# Nanobody mutations against a Pelagibacterium TIGR02301 family protein

Target sequence: MALLAAPSPVLAVDPPYQGQMERLSEILGSLYMLTPLCGDRTTDWRGQMAELIDLDEPDDDRRARLAGAFNAGYEAYARFYRSCTPSAEIAITRLLTEGETLARDIHQRYAE

Starting nanobody, numbered sequentially along the chain: QVQLVESGGGLVQTGGSLRLSCAASGRTSSIYYMGWFRQAPGKEREFVSSINLNDGKTFYANSVKGRFTISRDNAKNTVYLQMNSLKAEDTAVYYCAADEYDDSIGPMLLVDLYWGQGTQVTVSS

Structure prediction before any mutation:
Amino acid sequence: MALLAAPSPVLAVDPPYQGQMERLSEILGSLYMLTPLCGDRTTDWRGQMAELIDLDEPDDDRRARLAGAFNAGYEAYARFYRSCTPSAEIAITRLLTEGETLARDIHQRYAE
Amino acid sequence: QVQLVESGGGLVQTGGSLRLSCAASGRTSSIYYMGWFRQAPGKEREFVSSINLNDGKTFYANSVKGRFTISRDNAKNTVYLQMNSLKAEDTAVYYCAADEYDDSIGPMLLVDLYWGQGTQVTVSS
């Protein structure tokens, strides 16, 4: 009868896509802050963040880091933007483009 | 609206204990999570602990696991944070927070939360 070792404590062993997930989470937080300023109150960026987490099923440490990235993305723009300016619209466009690319890249690399 | 009132902060020596309380009032039936964040001088507000008010599931930041315990009394709309083995690094203003979102990331997000006014915890050596 072989002795089974107790499972190790949860370690912060990152999947290869953790950095991309953190950047995507940060983008979602930034869009959550910015897009209502410029008239988009219909896109549910918080809901998309929750779906991302549900699909990834991270452990508590990874979940906290993804949530921290969302918070950082929100705060990065909240300090400087009070209304829809041309720079806010440029930022939204760039963030949407990068976010779409990241989401597609994560899916292509790890869906197979 | 939801109102949150913290109590229990104070001065304690390293290795000591404190128990924080947070009473919620107002539209409390819509709250899914309550929890604690803290902010030390010159630092960003950070997650400490939260509890799901429906199923009692708890969440902790790594820095406090094993030392802090969150609990609830749903009849009183109150959550407690038992803080043991306190360290100088635990010195901060502790804020109670309430979250109306029933999603898997909500306990740790800083957006869309109701906040208390904060209670100071000071750990001296």

Nothing was measured in a lab; all structures and outcomes are computed predictions.

## Met108 to Ile, Asp112 to Trp

This variant ranked far worse than the starting design, which remained the reference. In the binder's CDR3 loop, Met108 had packed against target Arg63 and Ala64, while Asp112 hydrogen-bonded to target Tyr32 and formed a salt bridge with target Arg46. Tryptophan cannot supply that charge, though without a reliably modelled complex neither mutation could be blamed.

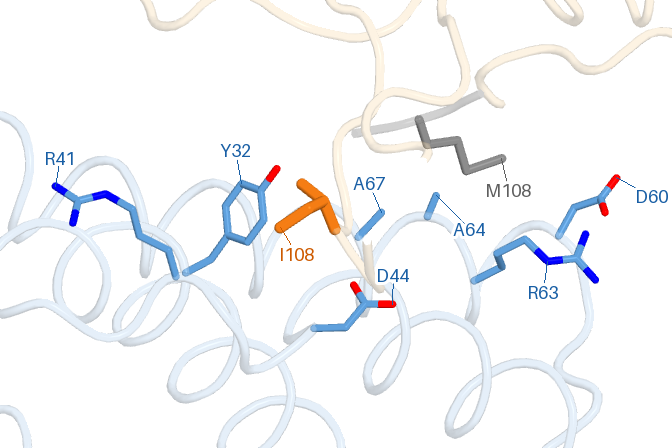
Met108 to Ile overlaid on the reference pose near target Arg63 and Ala64, with the old side chain gray, the new orange and target residues blue. In every panel, a dashed line is a polar contact in that particular model; only those that persist from model to model count as bonds in the text.

## Tyr101 to Trp, Leu110 to Tyr

The pair was predicted to be harmful. Within CDR3, Tyr101 had rested against target Arg46, and Leu110 against target Asn71, which its backbone also hydrogen-bonded. The larger rings may have fitted poorly, but their placement was uncertain.

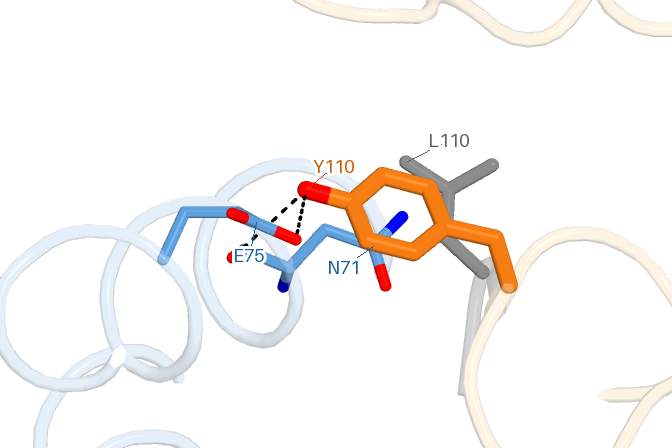
Leu110 to Tyr beside target Asn71 and Glu75.

## Ser104 to Asp, Gly106 to Ala

These CDR3 mutations ranked better and were carried into the reference. Position 104 traded a hydrogen bond to target Asp54 for a nearby like charge, hardly an obvious benefit, and position 106 still only grazed target Arg46. Elsewhere, Leu110 gained packing against target Tyr74 and Glu75, and framework Glu44 also reached that glutamate. Alanine, less flexible than glycine, may have steadied the loop.

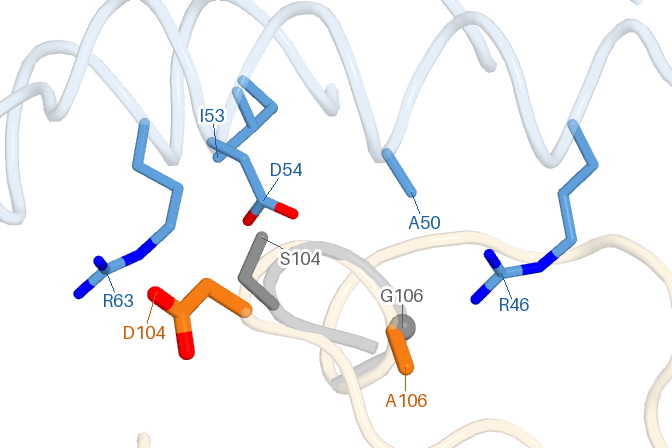
Ser104 to Asp and Gly106 to Ala near target Arg46, Asp54 and Arg63.

## Ile105 to Leu, Asp112 to Asn

The result was a large predicted loss. Ile105, in CDR3, had nestled among target Met49, Ala50, Ile53, Arg63 and Ala67, and Asp112 had bonded to target Tyr32. Leucine moves a branch and asparagine removes a charge; with no dependable pose, either could have mattered.

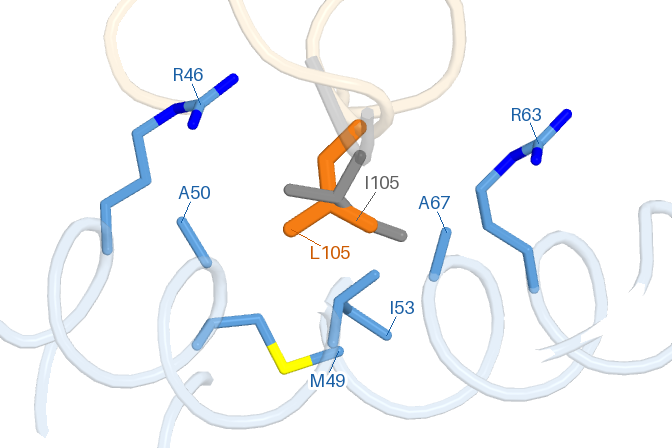
Ile105 to Leu among target Met49, Ala50, Ile53 and Ala67.

## Ile105 to Glu, Leu110 to Thr

This combination was expected to be a much weaker binder, and its position on the target was unresolved. Glutamate brought a charge to isoleucine's largely hydrophobic site, a plausible cost. Threonine shortened a side chain that had touched target Asn71, Tyr74 and Glu75.

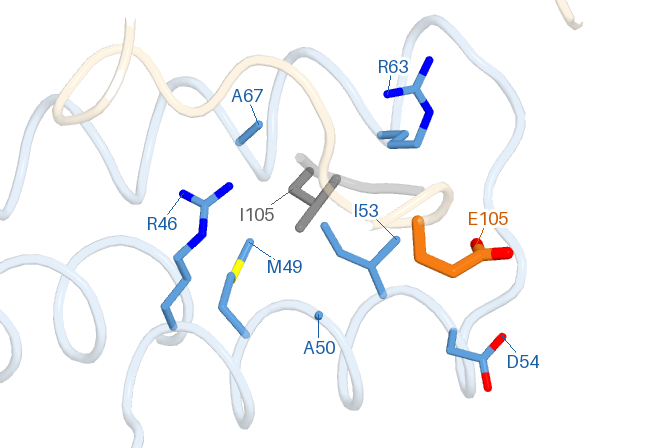
Ile105 to Glu near target Met49, Ile53 and Asp54.

## Asp99 to Tyr, Ile105 to Phe, Leu109 to Pro, Leu110 to Ile

Together these CDR3 mutations ranked far worse, with no trustworthy pose. Asp99 had only brushed target Arg46, but the others had supplied extensive packing, including Leu109 against target Arg46, Ala67 and Phe70. Proline restricts the backbone and might have distorted the loop.

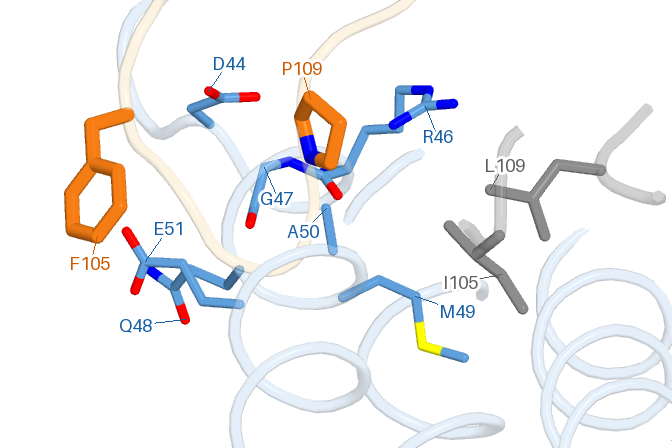
Ile105 to Phe and Leu109 to Pro overlaid on the reference pose near target Arg46, Met49 and Ala50.

## Leu110 to Thr, Leu113 to Ala

A large predicted gain made this variant the reference. Thr110 gave up leucine's packing on target Tyr74 and Glu75 but kept the backbone hydrogen bond to target Asn71 and added another, as suits a small hydroxyl side chain beside an amide. CDR3 position 113 had no persistent target contact before or after, and framework Asn62 newly touched target Asp61.

Neither mutation was isolated, but threonine's success here suggests that Glu105 caused the earlier pair's loss.

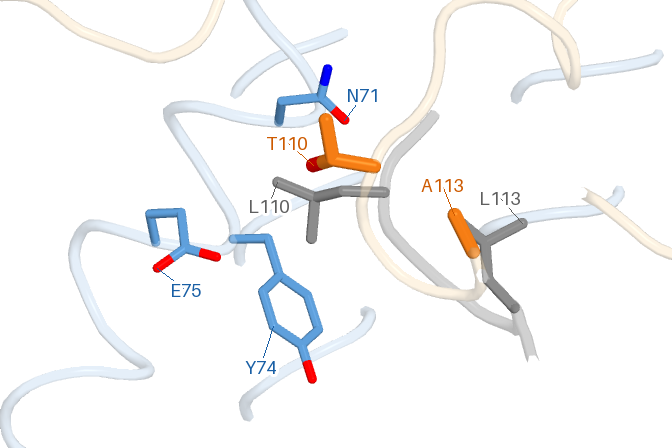
Leu110 to Thr and Leu113 to Ala near target Asn71, Tyr74 and Glu75.

## Asp104 to Tyr, Val111 to Trp

These mutations were predicted to be very harmful. Asp104 had made a backbone hydrogen bond to target Arg63, and CDR3's Val111 had fitted against target Tyr32, Phe70 and Tyr74. Tryptophan may be too bulky for that aromatic cluster, although no reliable pose confirmed this.

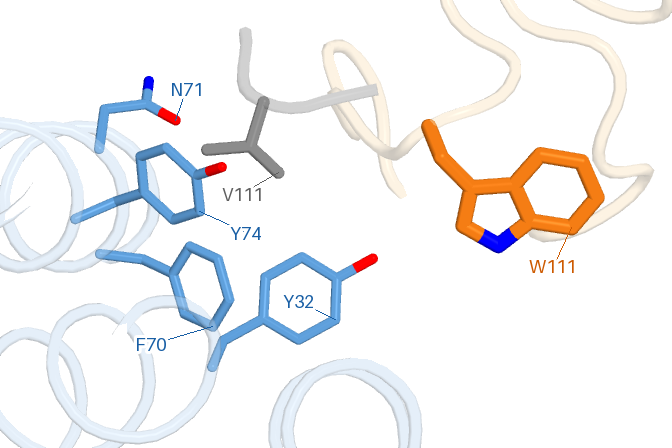
Val111 to Trp overlaid on the reference pose near target Tyr32, Phe70 and Tyr74.

## Ser29 to Asp, Asn54 to Arg, Phe59 to Ile, Asp102 to Glu

The variant ranked better, and all four mutations joined the reference. Binder positions 29 (CDR1), 54 (CDR2) and 102 (CDR3) made no lasting target contact in either form, while position 59 (CDR2) continued to skim target Asp60 and Arg63. Ile105 regained packing on target Arg63, but the contacts did little to explain the gain.

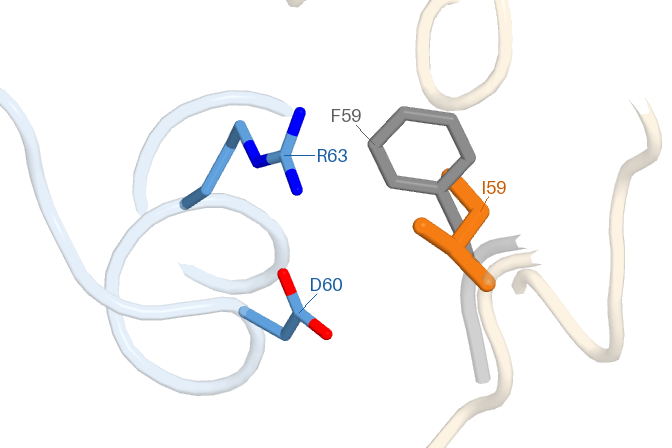
Phe59 to Ile beside target Asp60 and Arg63.

## Tyr101 to Leu, Asp103 to Thr, Ile105 to Tyr, Leu109 to Asp

Predicted binding was much weaker, and the complex could not be placed reliably. Tyr101, Asp103 and Leu109 had all contacted target Arg46, with CDR3's Asp103 forming a salt bridge. Removing that charge while making positions 105 and 109 more polar probably disturbed both electrostatics and packing.

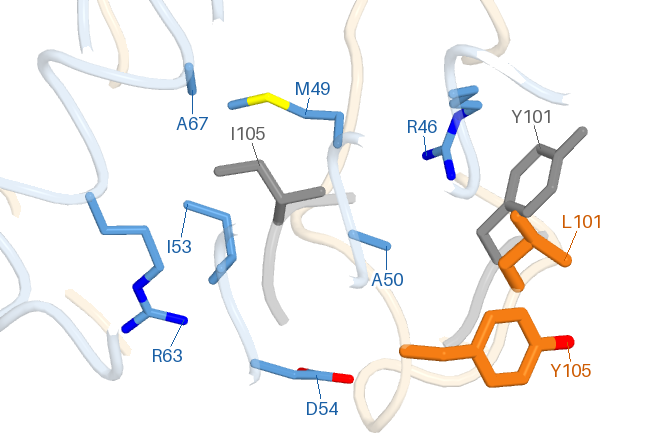
Ile105 to Tyr and Tyr101 to Leu overlaid on the reference pose near target Arg46, Met49 and Ile53.

## Asp104 to Trp, Met108 to Tyr

This pair ranked far worse. Trp104 replaced the like-charge pairing with hydrogen bonds to target Ala50 and Asp54 and broad packing, and Tyr108 added target Ala67 to methionine's contacts. However, Ile105 lost target Ile53 and Arg63, and Leu109 lost target Arg46. The rings seemed to gain contacts at their neighbors' expense.

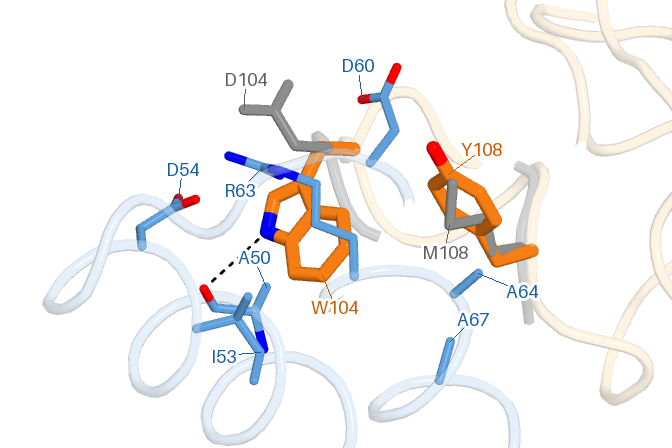
Met108 to Tyr and Asp104 to Trp near target Ile53, Asp54, Arg63 and Ala67.

## Tyr101 to Phe, Asp104 to Val, Leu109 to Ile, Asp112 to Ser

The prediction was a steep loss, without a credible pose. The mutations at 101 and 109 were conservative, but the others removed two negative charges. Serine could not reproduce Asp112's salt bridge to target Arg46, one possible cause.

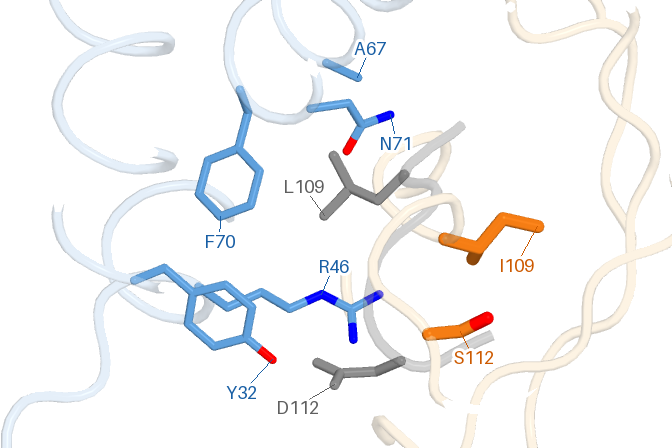
Leu109 to Ile and Asp112 to Ser near target Tyr32, Arg46 and Phe70.

## Ala106 to Lys, Asp112 to Leu

A much weaker binder was expected here. Lysine added positive charge where alanine had grazed target Arg46, and leucine removed Asp112's means of bonding to that arginine and to target Tyr32. Both seem poorly matched to a cationic neighbor, though the pose was uncertain.

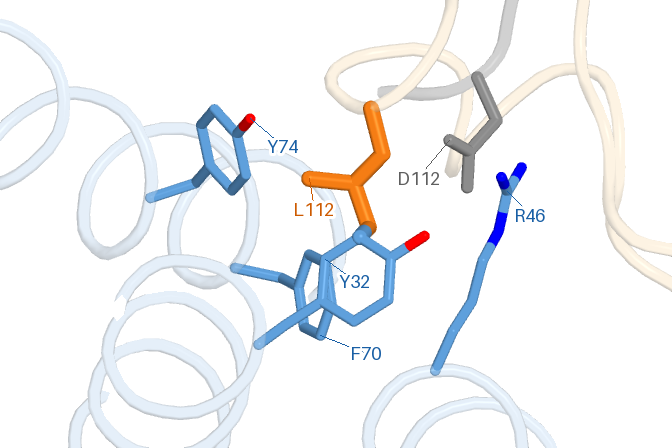
Asp112 to Leu beside target Tyr32 and Arg46.

## Ile105 to Phe, Thr110 to Lys

The variant ranked far below the reference. Phe105 reached target Phe70 but lost target Ala50 and Arg63. Lys110 formed a salt bridge with target Glu75 while giving up threonine's extra hydrogen bond to target Asn71. Val111 also lost target Phe70 and Asp112 its salt bridge, suggesting that the loop had shifted.

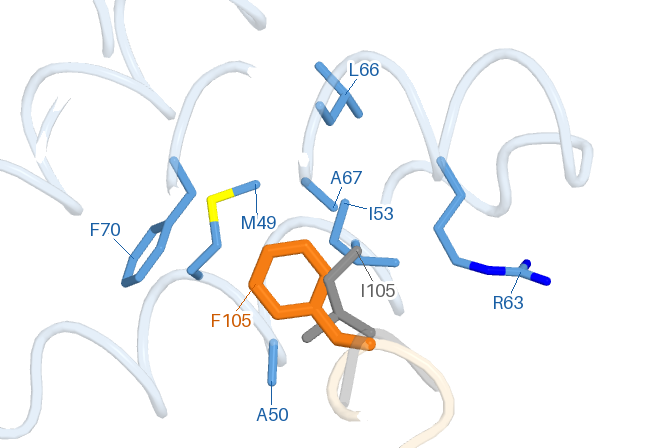
Ile105 to Phe among target Met49, Ile53, Ala67 and Phe70.

## Tyr101 to Thr, Asp103 to Ser, Asp104 to Ser, Leu109 to Thr

This set was predicted to be highly harmful. Both threonines hydrogen-bonded to target Arg46, Ser104 bonded to target Asp54, and Asp99 gained a salt bridge to the arginine. Those additions apparently could not repay the loss of Asp103's salt bridge and Leu109's hydrophobic packing.

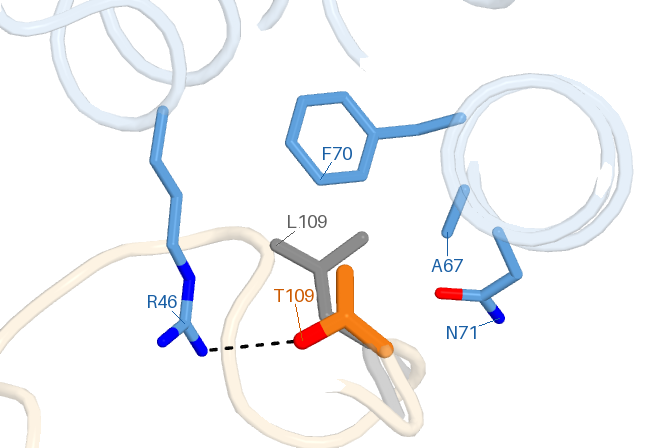
Leu109 to Thr near target Arg46, Ala67 and Phe70.

## Leu109 to Thr, Thr110 to Tyr

These mutations also ranked far worse. Thr109 exchanged leucine's packing for a hydrogen bond to target Asn71, while Tyr110 reached target Glu75 but lost threonine's extra bond. Ile105 left target Ala50, Arg63 and Ala67, so the disruption appeared to spread along the loop.

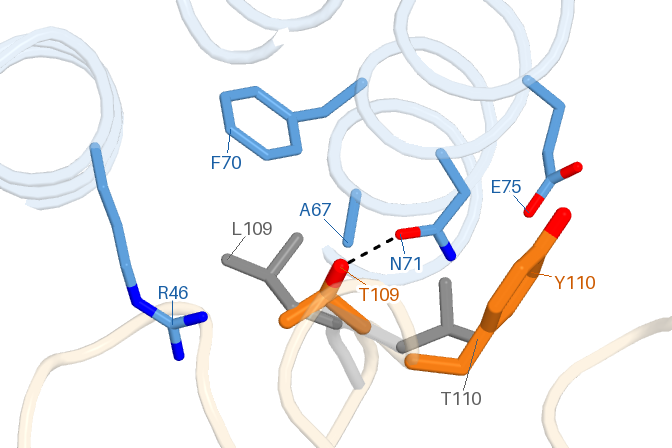
Leu109 to Thr and Thr110 to Tyr near target Phe70, Asn71 and Glu75.

## Asp103 to Met, Met108 to Trp, Leu109 to Asn, Val111 to Trp

A large loss was predicted, and no convincing pose emerged. The variant removed Asp103's charge beside target Arg46, made Leu109's position polar and enlarged two packing residues. Any of these could have contributed.

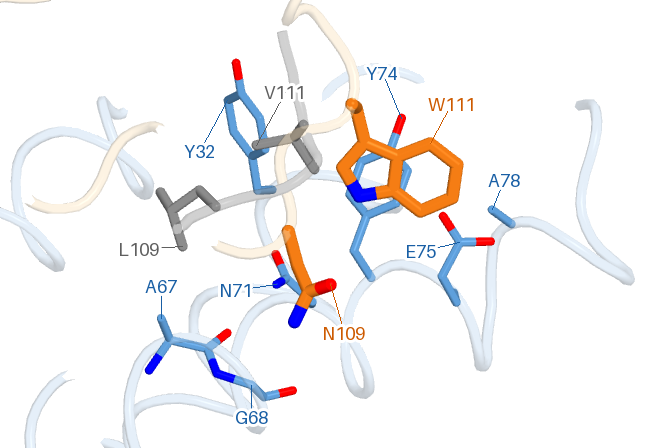
Val111 to Trp and Leu109 to Asn overlaid on the reference pose near target Tyr32, Asn71 and Tyr74.

## Asp103 to Tyr, Ala106 to Ile

This variant was expected to bind much more weakly. Tyr103 lost aspartate's salt bridge to target Arg46 and found no stable partner. Ile106 packed against target Met49 and Ile53, apparently displacing Ile105, which lost target Met49 and Ala67. New salt bridges from the binder's Lys65 and Asp99 did not compensate.

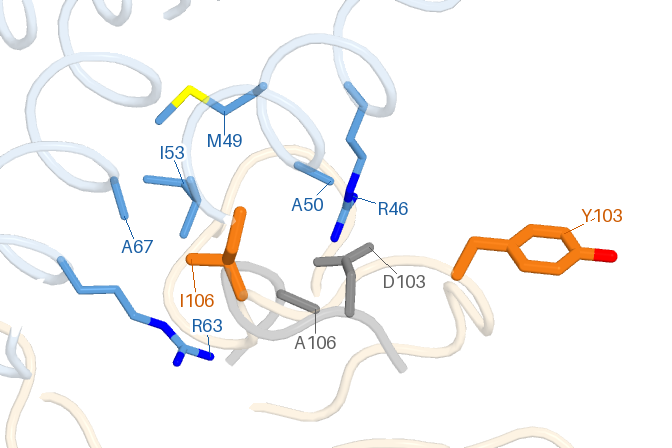
Ala106 to Ile and Asp103 to Tyr near target Arg46, Met49 and Ile53.

## Ile105 to Leu, Leu109 to Ile

The swap ranked far worse. Ile109 retained leucine's partners, but Leu105 no longer reached target Arg63 or Ala67, and Val111 lost target Phe70. Because these side chains are isomers, shape probably mattered beyond hydrophobicity.

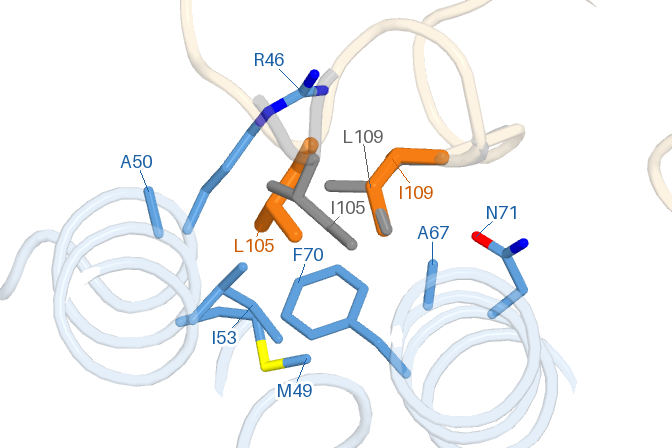
Ile105 to Leu and Leu109 to Ile near target Met49, Ala67 and Phe70.

## The final design and what the predictions favor

The best design carried Ser29 to Asp, Asn54 to Arg, Phe59 to Ile, Asp102 to Glu, Ser104 to Asp, Gly106 to Ala, Leu110 to Thr and Leu113 to Ala. It ranked far better than the start, with a confidently predicted interface.

Final sequence: QVQLVESGGGLVQTGGSLRLSCAASGRTDSIYYMGWFRQAPGKEREFVSSINLRDGKTIYANSVKGRFTISRDNAKNTVYLQMNSLKAEDTAVYYCAADEYEDDIAPMLTVDAYWGQGTQVTVSS

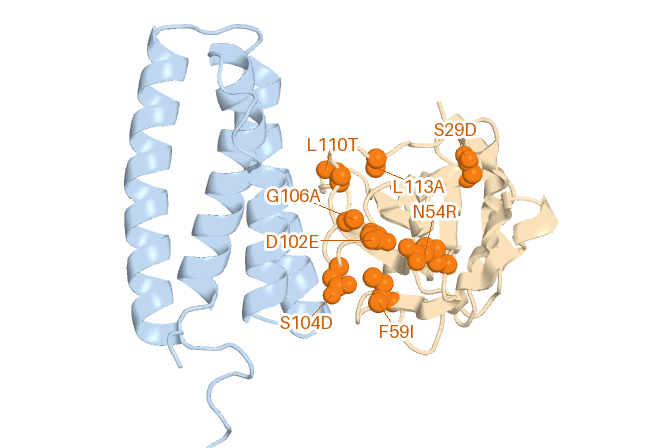
The final complex, with the target pale blue, the binder pale orange and mutated side chains as orange spheres.

The predictions favor a CDR3 closely fitted to the target's helices, though mutations always came in groups, so individual preferences are inferences. Closely shaped hydrophobic residues carried the packing: Ile105 against target Met49, Ala50 and Ile53, Met108 against target Arg63 and Ala64, Leu109 against target Ala67 and Phe70, and Val111 in the aromatic cluster. Target Arg46 was best served by negative charges at 103 and 112, with Tyr101 alongside, and target Asn71 by a small hydrogen-bonding residue, Thr110.

The predictions argue against removing those charges, making the packing residues polar or rebranching them, and adding bulk at 104, 106, 108, 110 or 111. New contacts were a poor trade when neighboring residues lost theirs.